# Mutating a minibinder against a GntR-family regulator

A methionine at the very start of the target chain marks one end of this site. It leads into a short, largely hydrophobic strand, and a nearby helix adds aspartates and small to medium nonpolar side chains. The target is a GntR-family transcriptional regulator from Actinomycetes, possibly a single domain of it, and the binder has 93 residues. All structures and binding effects here are computed by structure prediction, not measured in a laboratory.

Target sequence: MLISLDLNDPRPLHVQLSAAIRRAIADGSLGPGDRLPPARDIADALGVNVNTVLRSLRELRDEGLLEFRRGRGVTVVRRPDARESLAPRVVELLEEAARYGLRSDDVIDLIKEVACTLRPRPNVRSADGSCC

Starting binder: SKKELLEKVLERIKESKIGKEFEIEKTNLRESDGEAYLLKVKLKNGDKEHILSFYSGNIIIMFLEKGGKLSKEEVKEIKKFLKEEEKFLKENQ

Predicted structure:
Amino acid sequence: MLISLDLNDPRPLHVQLSAAIRRAIADGSLGPGDRLPPARDIADALGVNVNTVLRSLRELRDEGLLEFRRGRGVTVVRRPDARESLAPRVVELLEEAARYGLRSDDVIDLIKEVACTLRPRPNVRSADGSCC
Amino acid sequence: SKKELLEKVLERIKESKIGKEFEIEKTNLRESDGEAYLLKVKLKNGDKEHILSFYSGNIIIMFLEKGGKLSKEEVKEIKKFLKEEEKFLKENQ
């Protein structure tokens, strides 16, 4: 990732820094969960006041792009991945099903059965005999 | 190591067109948070001044133009060199 600042740009430095980090997140140069250097090290590296850096980082936090974590510094917010968000609930379902004597294959069949009772999409056909 | 990699970057700066056109006024290579290192290089030619900084964690390169005396062509040349250094760092980490 390249951050480029110009002291002669009419935009305040904190605006320039925010824009550079936002662009890096948007183009994937700075990915979810990535850790930024400490604000003091960014300030030292750029030769700017640490409060300028903190203002930029707080702005990006308020936009939901960064999070401040005790002991971990500043990290890029992880977008909830559907698989990552749902996996714990699937584990809980499988564990509960096991208490009723159901195996994973039984749970898969149940999911297919329940899914067939949901409102189908237009133009969905059961050409292969499956429900939906 | 990450420190050795940034030492190589410093030598590449010295041998580059930029390192020949600008005097390296100050260098600082230190440990940053955890296992990362920070290289800061201050370059000057008269009233033309800029800072190049390299963070070896998530490979962050920082460029600060001071004084506003760099031409558009000089800025473009610096950014081209920094893209080459980003590629070097990625290929050797």

In the starting model, the binder's fourth strand pairs with the target's first residues, while its other strands face the target's P37 and P38 and the helix running from D41 to L46. Each mutation is made in the binder, on the best design so far, and is compared with that design.

## 1. M62A

M62, on the fourth strand, rests against a hydrophobic patch formed by target I3, I42, A45 and L46. As far as binding the target goes, M62A is predicted to be detrimental. Alanine reaches only L46, and the binder's L38 and K40 lose their packing against target D41 and D44. The methyl group probably leaves the patch underfilled.

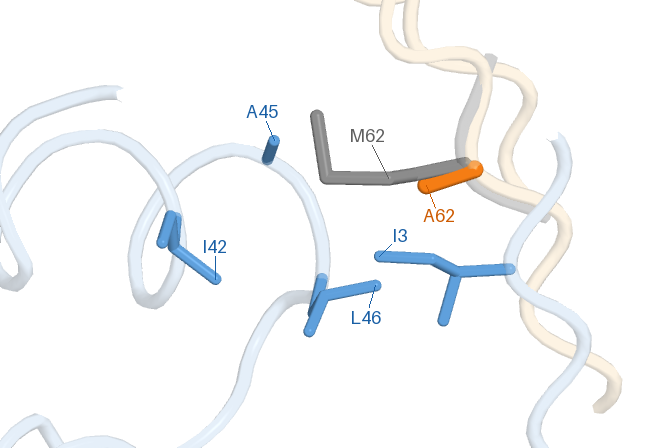
M62A beside target I3, I42, A45 and L46, with the old side chain gray, the new one orange and the target's residues blue. In every panel, a dashed line is a polar contact in that particular model; the discussion ignores those that don't recur across predictions.

## 2. N58E

N58, in the loop before the fourth strand, touches target D34 and hydrogen bonds to the backbone of target R35. In mutant N58E, predicted binding is preserved. The glutamate leans on R35 but brings its charge near D34, so gains and losses may cancel. The starting design remains the best design so far.

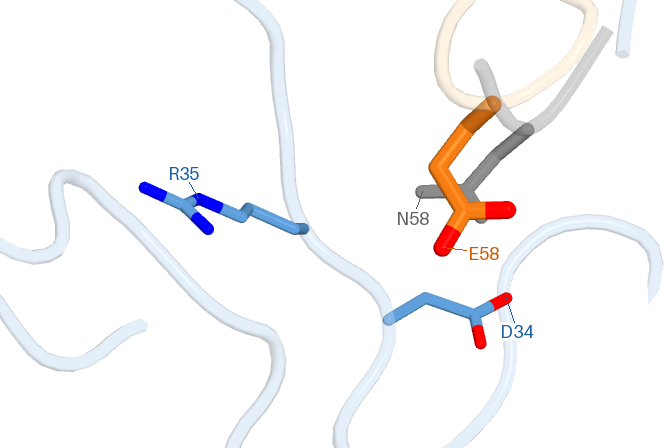
N58E with target D34 and R35.

## 3. L38V

L38, on the second strand, lies against D41 and A45 of the target helix. The L38V variant shows reduced binding in the prediction. Valine makes no lasting contact with the target, and binder D33 loses its salt bridge to target R35. Though still hydrophobic, valine seems too short to reach the helix.

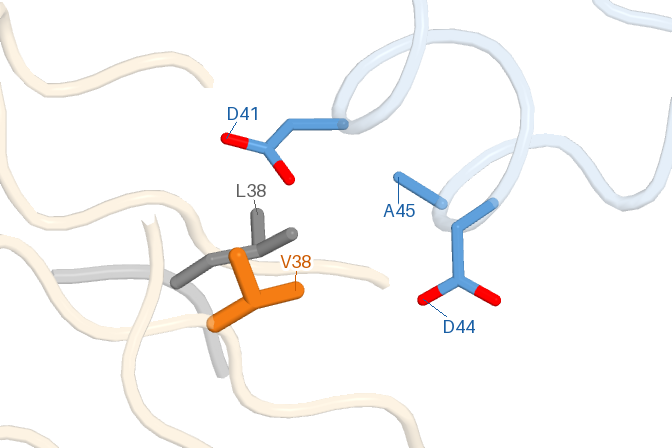
L38V with target D41, D44 and A45.

## 4. L38A

The same leucine, which covers target D41 and A45, now becomes alanine. What is modelled in this case is L38A, and it appears to impair binding severely. Alanine also fails to hold a contact with the target. Its greater cost than valine suggests that nonpolar bulk matters here, perhaps also in supporting neighbouring binder side chains.

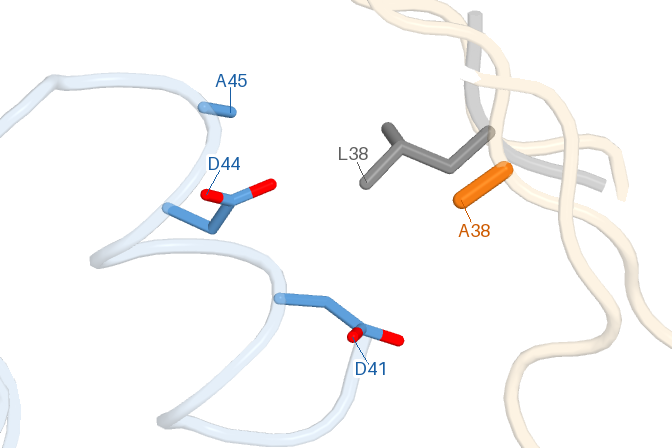
L38A with target D41, D44 and A45.

## 5. Y55R

Y55, on the third strand, sits against target P37. As for Y55R, the binder is predicted to end up binding much worse. Arginine still touches P37 and adds a salt bridge to target D41, but binder L38 and K40 lose their packing against target D41 and D44. Aromatic rings stack well on proline, and the new ion pair apparently cannot replace that fit.

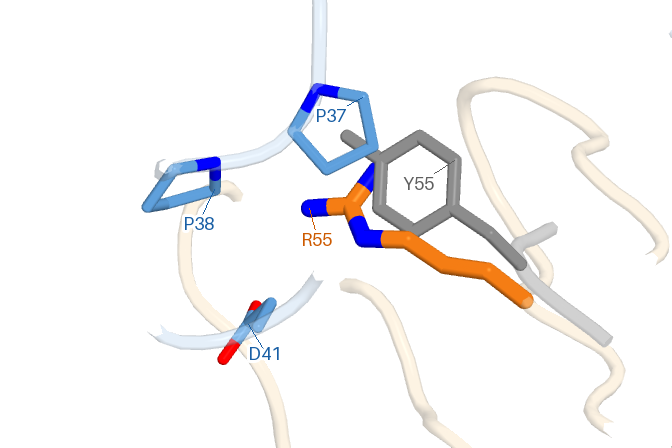
Y55R with target P37, P38 and D41.

## 6. E86I

E86, on the binder's third helix, hydrogen bonds to the backbone of target M1. E86I, when compared with the best design so far, produces equivalent predicted binding. Isoleucine cannot form that bond and only grazes target M1 and L2, so the bond seems dispensable in this setting. With no gain, the mutation is not kept.

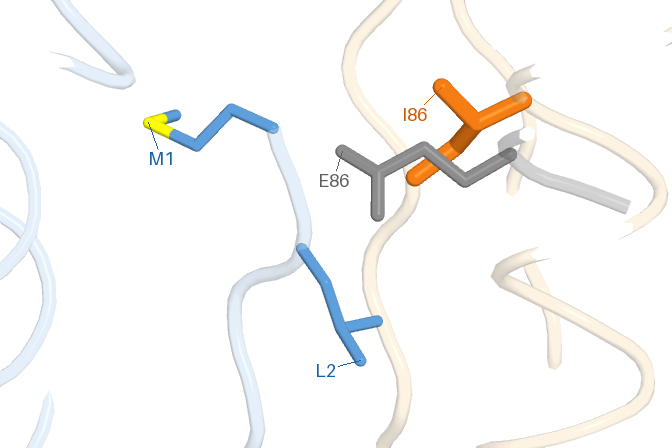
E86I with target M1 and L2.

## 7. F63L

F63, on the fourth strand, pairs through its backbone with target I3 and L5. For modelled binding, F63L is detrimental. Leucine keeps the backbone pairing, and the only contact lost is between binder L38 and target D41. That explains little, though the ring may help brace the strand within the binder.

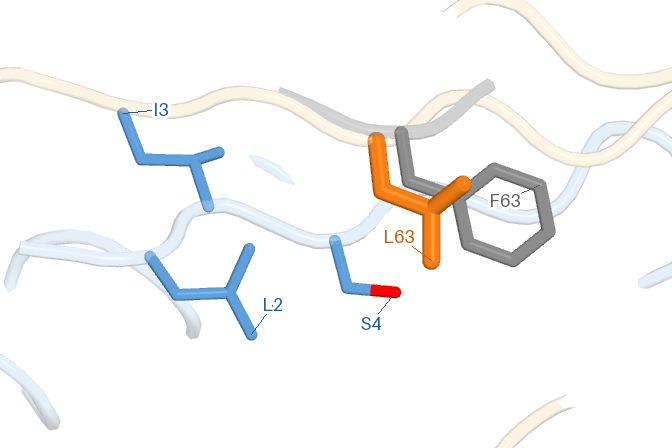
F63L with target L2, I3 and S4.

## 8. F63A

Next, alanine replaces the same phenylalanine opposite target I3 and L5. In mutant F63A, predicted binding is diminished. The binder settles differently: A63 loses the backbone pairing and only brushes target I3, A45 and L46, while binder I60 takes over from I59 in bonding to target M1. The strand appears to slip, and both substitutions point to a need for the large ring.

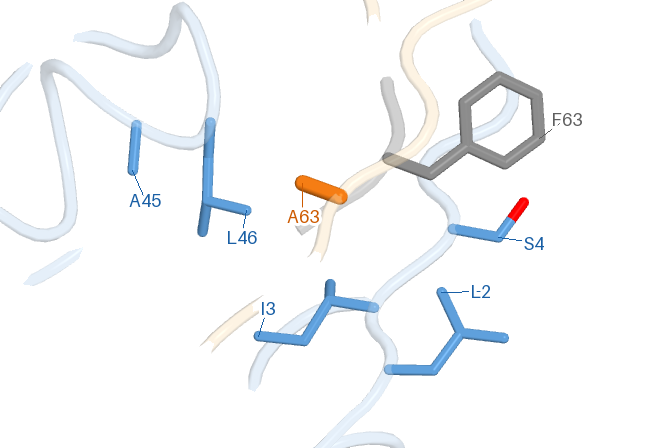
F63A with target L2, I3, S4, A45 and L46.

## 9. E86K

E86K reverses the charge of the glutamate that bonds to the backbone of target M1. This variant shows greatly reduced binding in the model. Lysine bonds to the backbone of target S29 instead, binder Y55 picks up target L36, and binder L38 and S53 both lose target A45. Since isoleucine was tolerated, the likely cause is this rearrangement, perhaps prompted by a positive charge near the target's amino terminus.

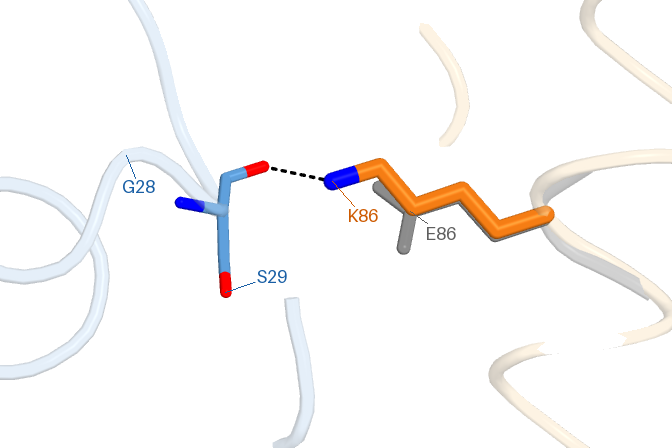
E86K with target G28 and S29, the old binder laid onto the new pose.

## 10. L38E

L38E puts an acid in place of the leucine lying against target D41 and A45. When modelled, it appears to impair binding severely. The packing is gone, and the carboxylate sits close to that of D41, where repulsion is likely. Together with valine and alanine, this suggests the position needs both reach and a nonpolar surface.

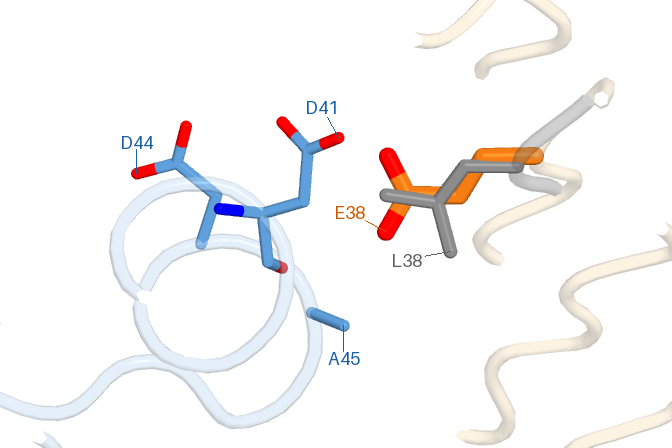
L38E with target D41, D44 and A45.

## 11. K66R

K66, at the end of the fourth strand, rests against target L7. With K66R, the binder is predicted to end up binding better. Arginine keeps the L7 contact, while binder L38 loses its contact with target D41. These contacts do not account for the gain, although the broad guanidinium group may suit a strand end near target D6. K66R is carried forward as the best design so far.

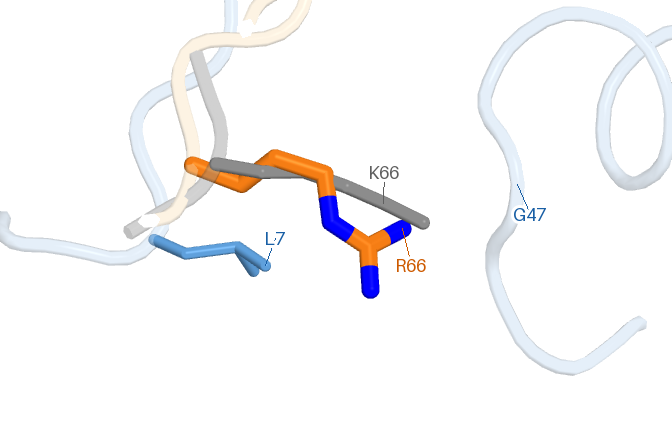
K66R with target L7 and G47.

## 12. K79T

K79, on the third helix, makes only glancing contact with target L2 and S4. K79T, compared with the best design so far, produces looser predicted binding. Threonine just skims L2. Such a small change in contacts says little, but a β-branched residue generally suits a helix less well than lysine.

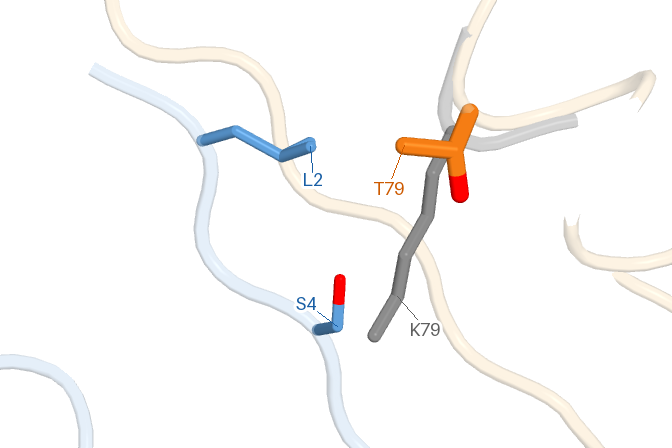
K79T with target L2 and S4.

## 13. K40F

K40, on the second strand, lies along target D44, forming a salt bridge with its side chain and a hydrogen bond with its backbone. As far as predicted binding goes, K40F is detrimental. The ring touches target A45, and binder L38 regains target D41, but K40's interactions with D44 are gone. Added hydrophobic contact seems a poor exchange for a well-placed positive charge.

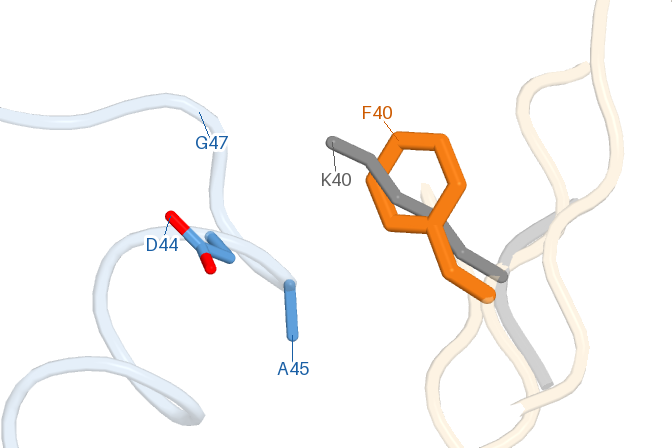
K40F with target D44, A45 and G47.

## 14. N58D

In the best design so far, N58 hydrogen bonds to the backbone of target R35. In mutant N58D, predicted binding is enhanced. Aspartate has no persistent target contact, but binder L38 regains target D41 and binder L64 gains a backbone hydrogen bond to target S4.

Glutamate was neutral here in the starting design, so charge alone is an unlikely explanation. The shorter aspartate may favor a loop shape that seats the next strand better. That strand now lies one residue out of its starting register, with binder M62 pairing with target M1 and I3. The best design so far becomes N58D/K66R.

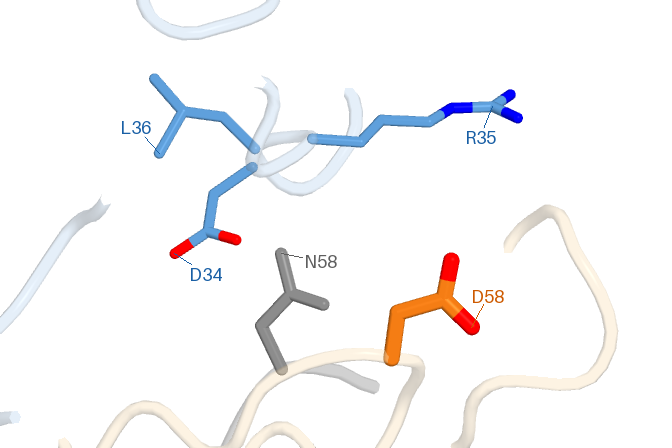
N58D with target D34, R35 and L36.

## 15. M62A

M62A is now made in N58D/K66R, where M62 pairs through its backbone with target M1 and I3 and also lies against target M1 and L2. The variant shows sharply reduced predicted binding. The binder moves, and A62 only brushes target I3, A45 and L46. Binder D33, L38 and I61 lose contacts, and binder E65 comes near the like charge of target D6. In either register, the long methionine side chain seems to help hold the strand in place.

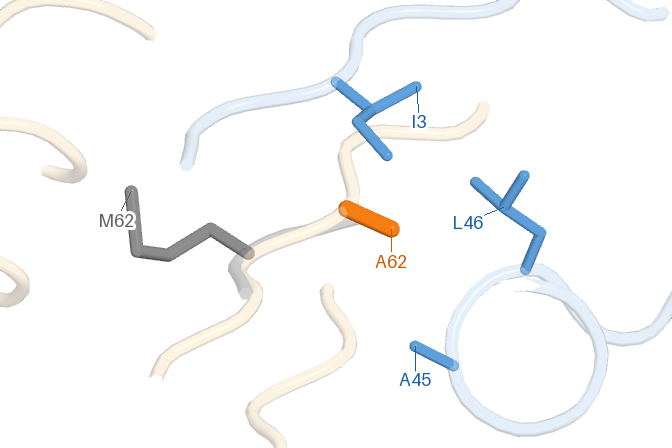
M62A with target I3, A45 and L46, the old binder laid onto the new pose.

## 16. E86L

E86 still hydrogen bonds to the backbone of target M1. What is modelled here is E86L, and it appears to impair binding severely. Leucine hardly reaches M1, and the binder repositions, with I59 replacing I60 as a backbone partner of target M1, as in the starting design. Isoleucine was tolerated before N58D/K66R, so the glutamate may matter more in the new register. Side-chain shape could also be responsible, since the two mutants differ in both residue and background.

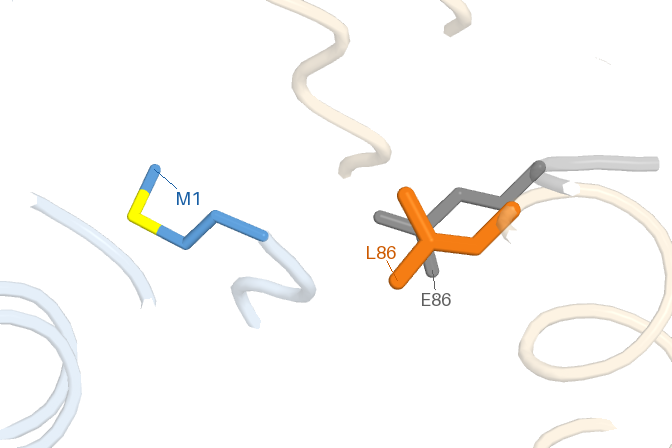
E86L with target M1.

## 17. E65A

E65, on the fourth strand, now lies against target L7 and L46. As for E65A, the binder is expected to end up binding better. Alanine keeps only the L46 contact, while binder I60 loses its backbone bond to target M1 and binder M62 loses target L2. The gain probably comes from removing a carboxylate from between two leucines, where shedding its water is costly. The mutation is kept, giving N58D/E65A/K66R.

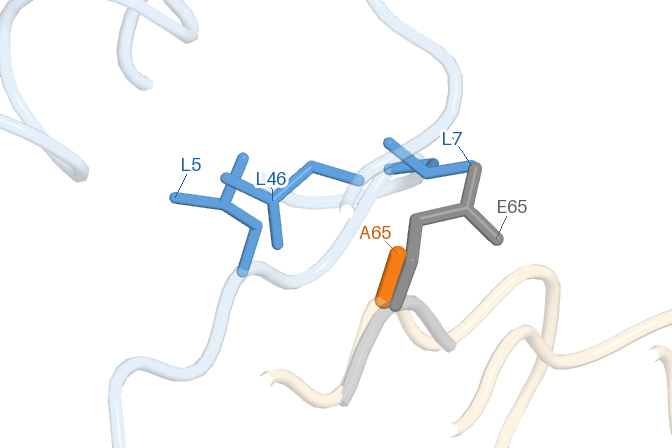
E65A with target L5, L7 and L46.

## 18. D33Y

D33, on the first strand, forms a salt bridge with target R35 and touches target P38. D33Y, compared with the best design so far, produces equivalent modelled binding. Tyrosine gives up the salt bridge for light contact with target R35, P38, D41 and G71, which may roughly compensate. It is not carried forward.

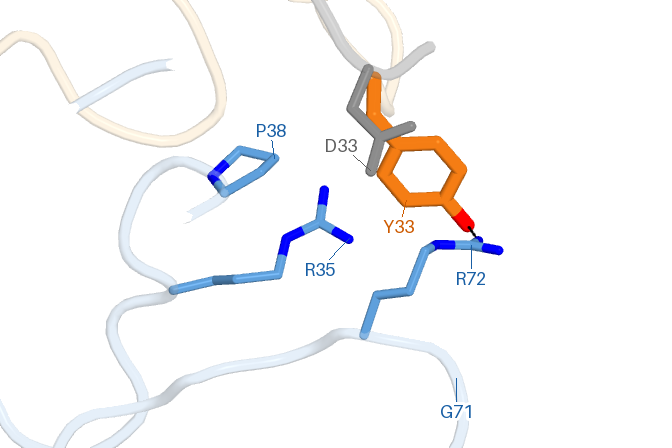
D33Y with target R35, P38, G71 and R72.

## The resulting design

The best design overall is N58D/E65A/K66R. It is predicted to bind far better than the starting design, and its interface is modelled with confidence.

Final binder: SKKELLEKVLERIKESKIGKEFEIEKTNLRESDGEAYLLKVKLKNGDKEHILSFYSGDIIIMFLARGGKLSKEEVKEIKKFLKEEEKFLKENQ

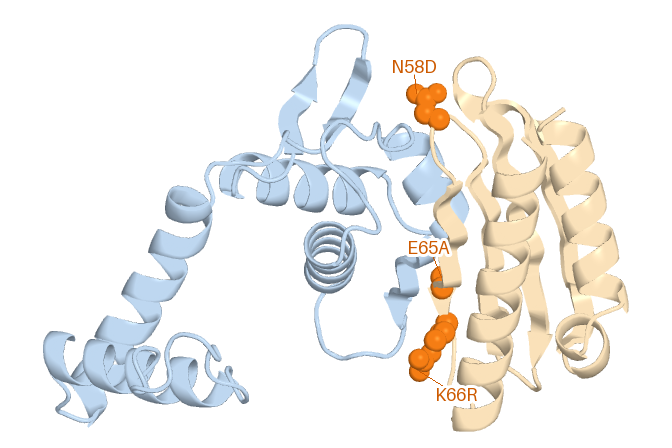
The whole final complex, with the target pale blue, the binder pale orange and the side chains that differ from the start as orange spheres.

## What this target wants from a binder

The predictions favor a binder strand that pairs with the target's N-terminal strand. In the final model, the backbones of binder M62, L64 and R66 bond along target M1, I3, L5 and L7. Binder F63 covers the patch of target I3, I42, A45 and L46 that M62 first occupied, and binder I61 lies against target M1, I3 and P37. Large hydrophobic side chains are favored at 62 and 63, with small, uncharged alanine at 65 beside target L46. Arginine suits 66, where it ends up in a salt bridge with target D6, and aspartate suits the loop at 58, apparently indirectly.

Along the target helix, the models favor leucine at binder position 38 against A45 and lysine at 40 against D44, with binder R30 also pairing with the helix's aspartates. Tyrosine is preferred to arginine at 55, over target P37. On the binder's third helix, lysine is preferred to threonine at 79, and glutamate is the safest choice at 86, next to target M1. Position 33 accepts either aspartate or tyrosine.

The changes predicted to cost binding include shrinking 38, 62 or 63, placing an acid at 38 beside target D41, trading the charge at 40 for a ring, and putting lysine or leucine at 86. Because the strand can slide by a residue, each side chain along it is best chosen for the target surface it faces in the current model.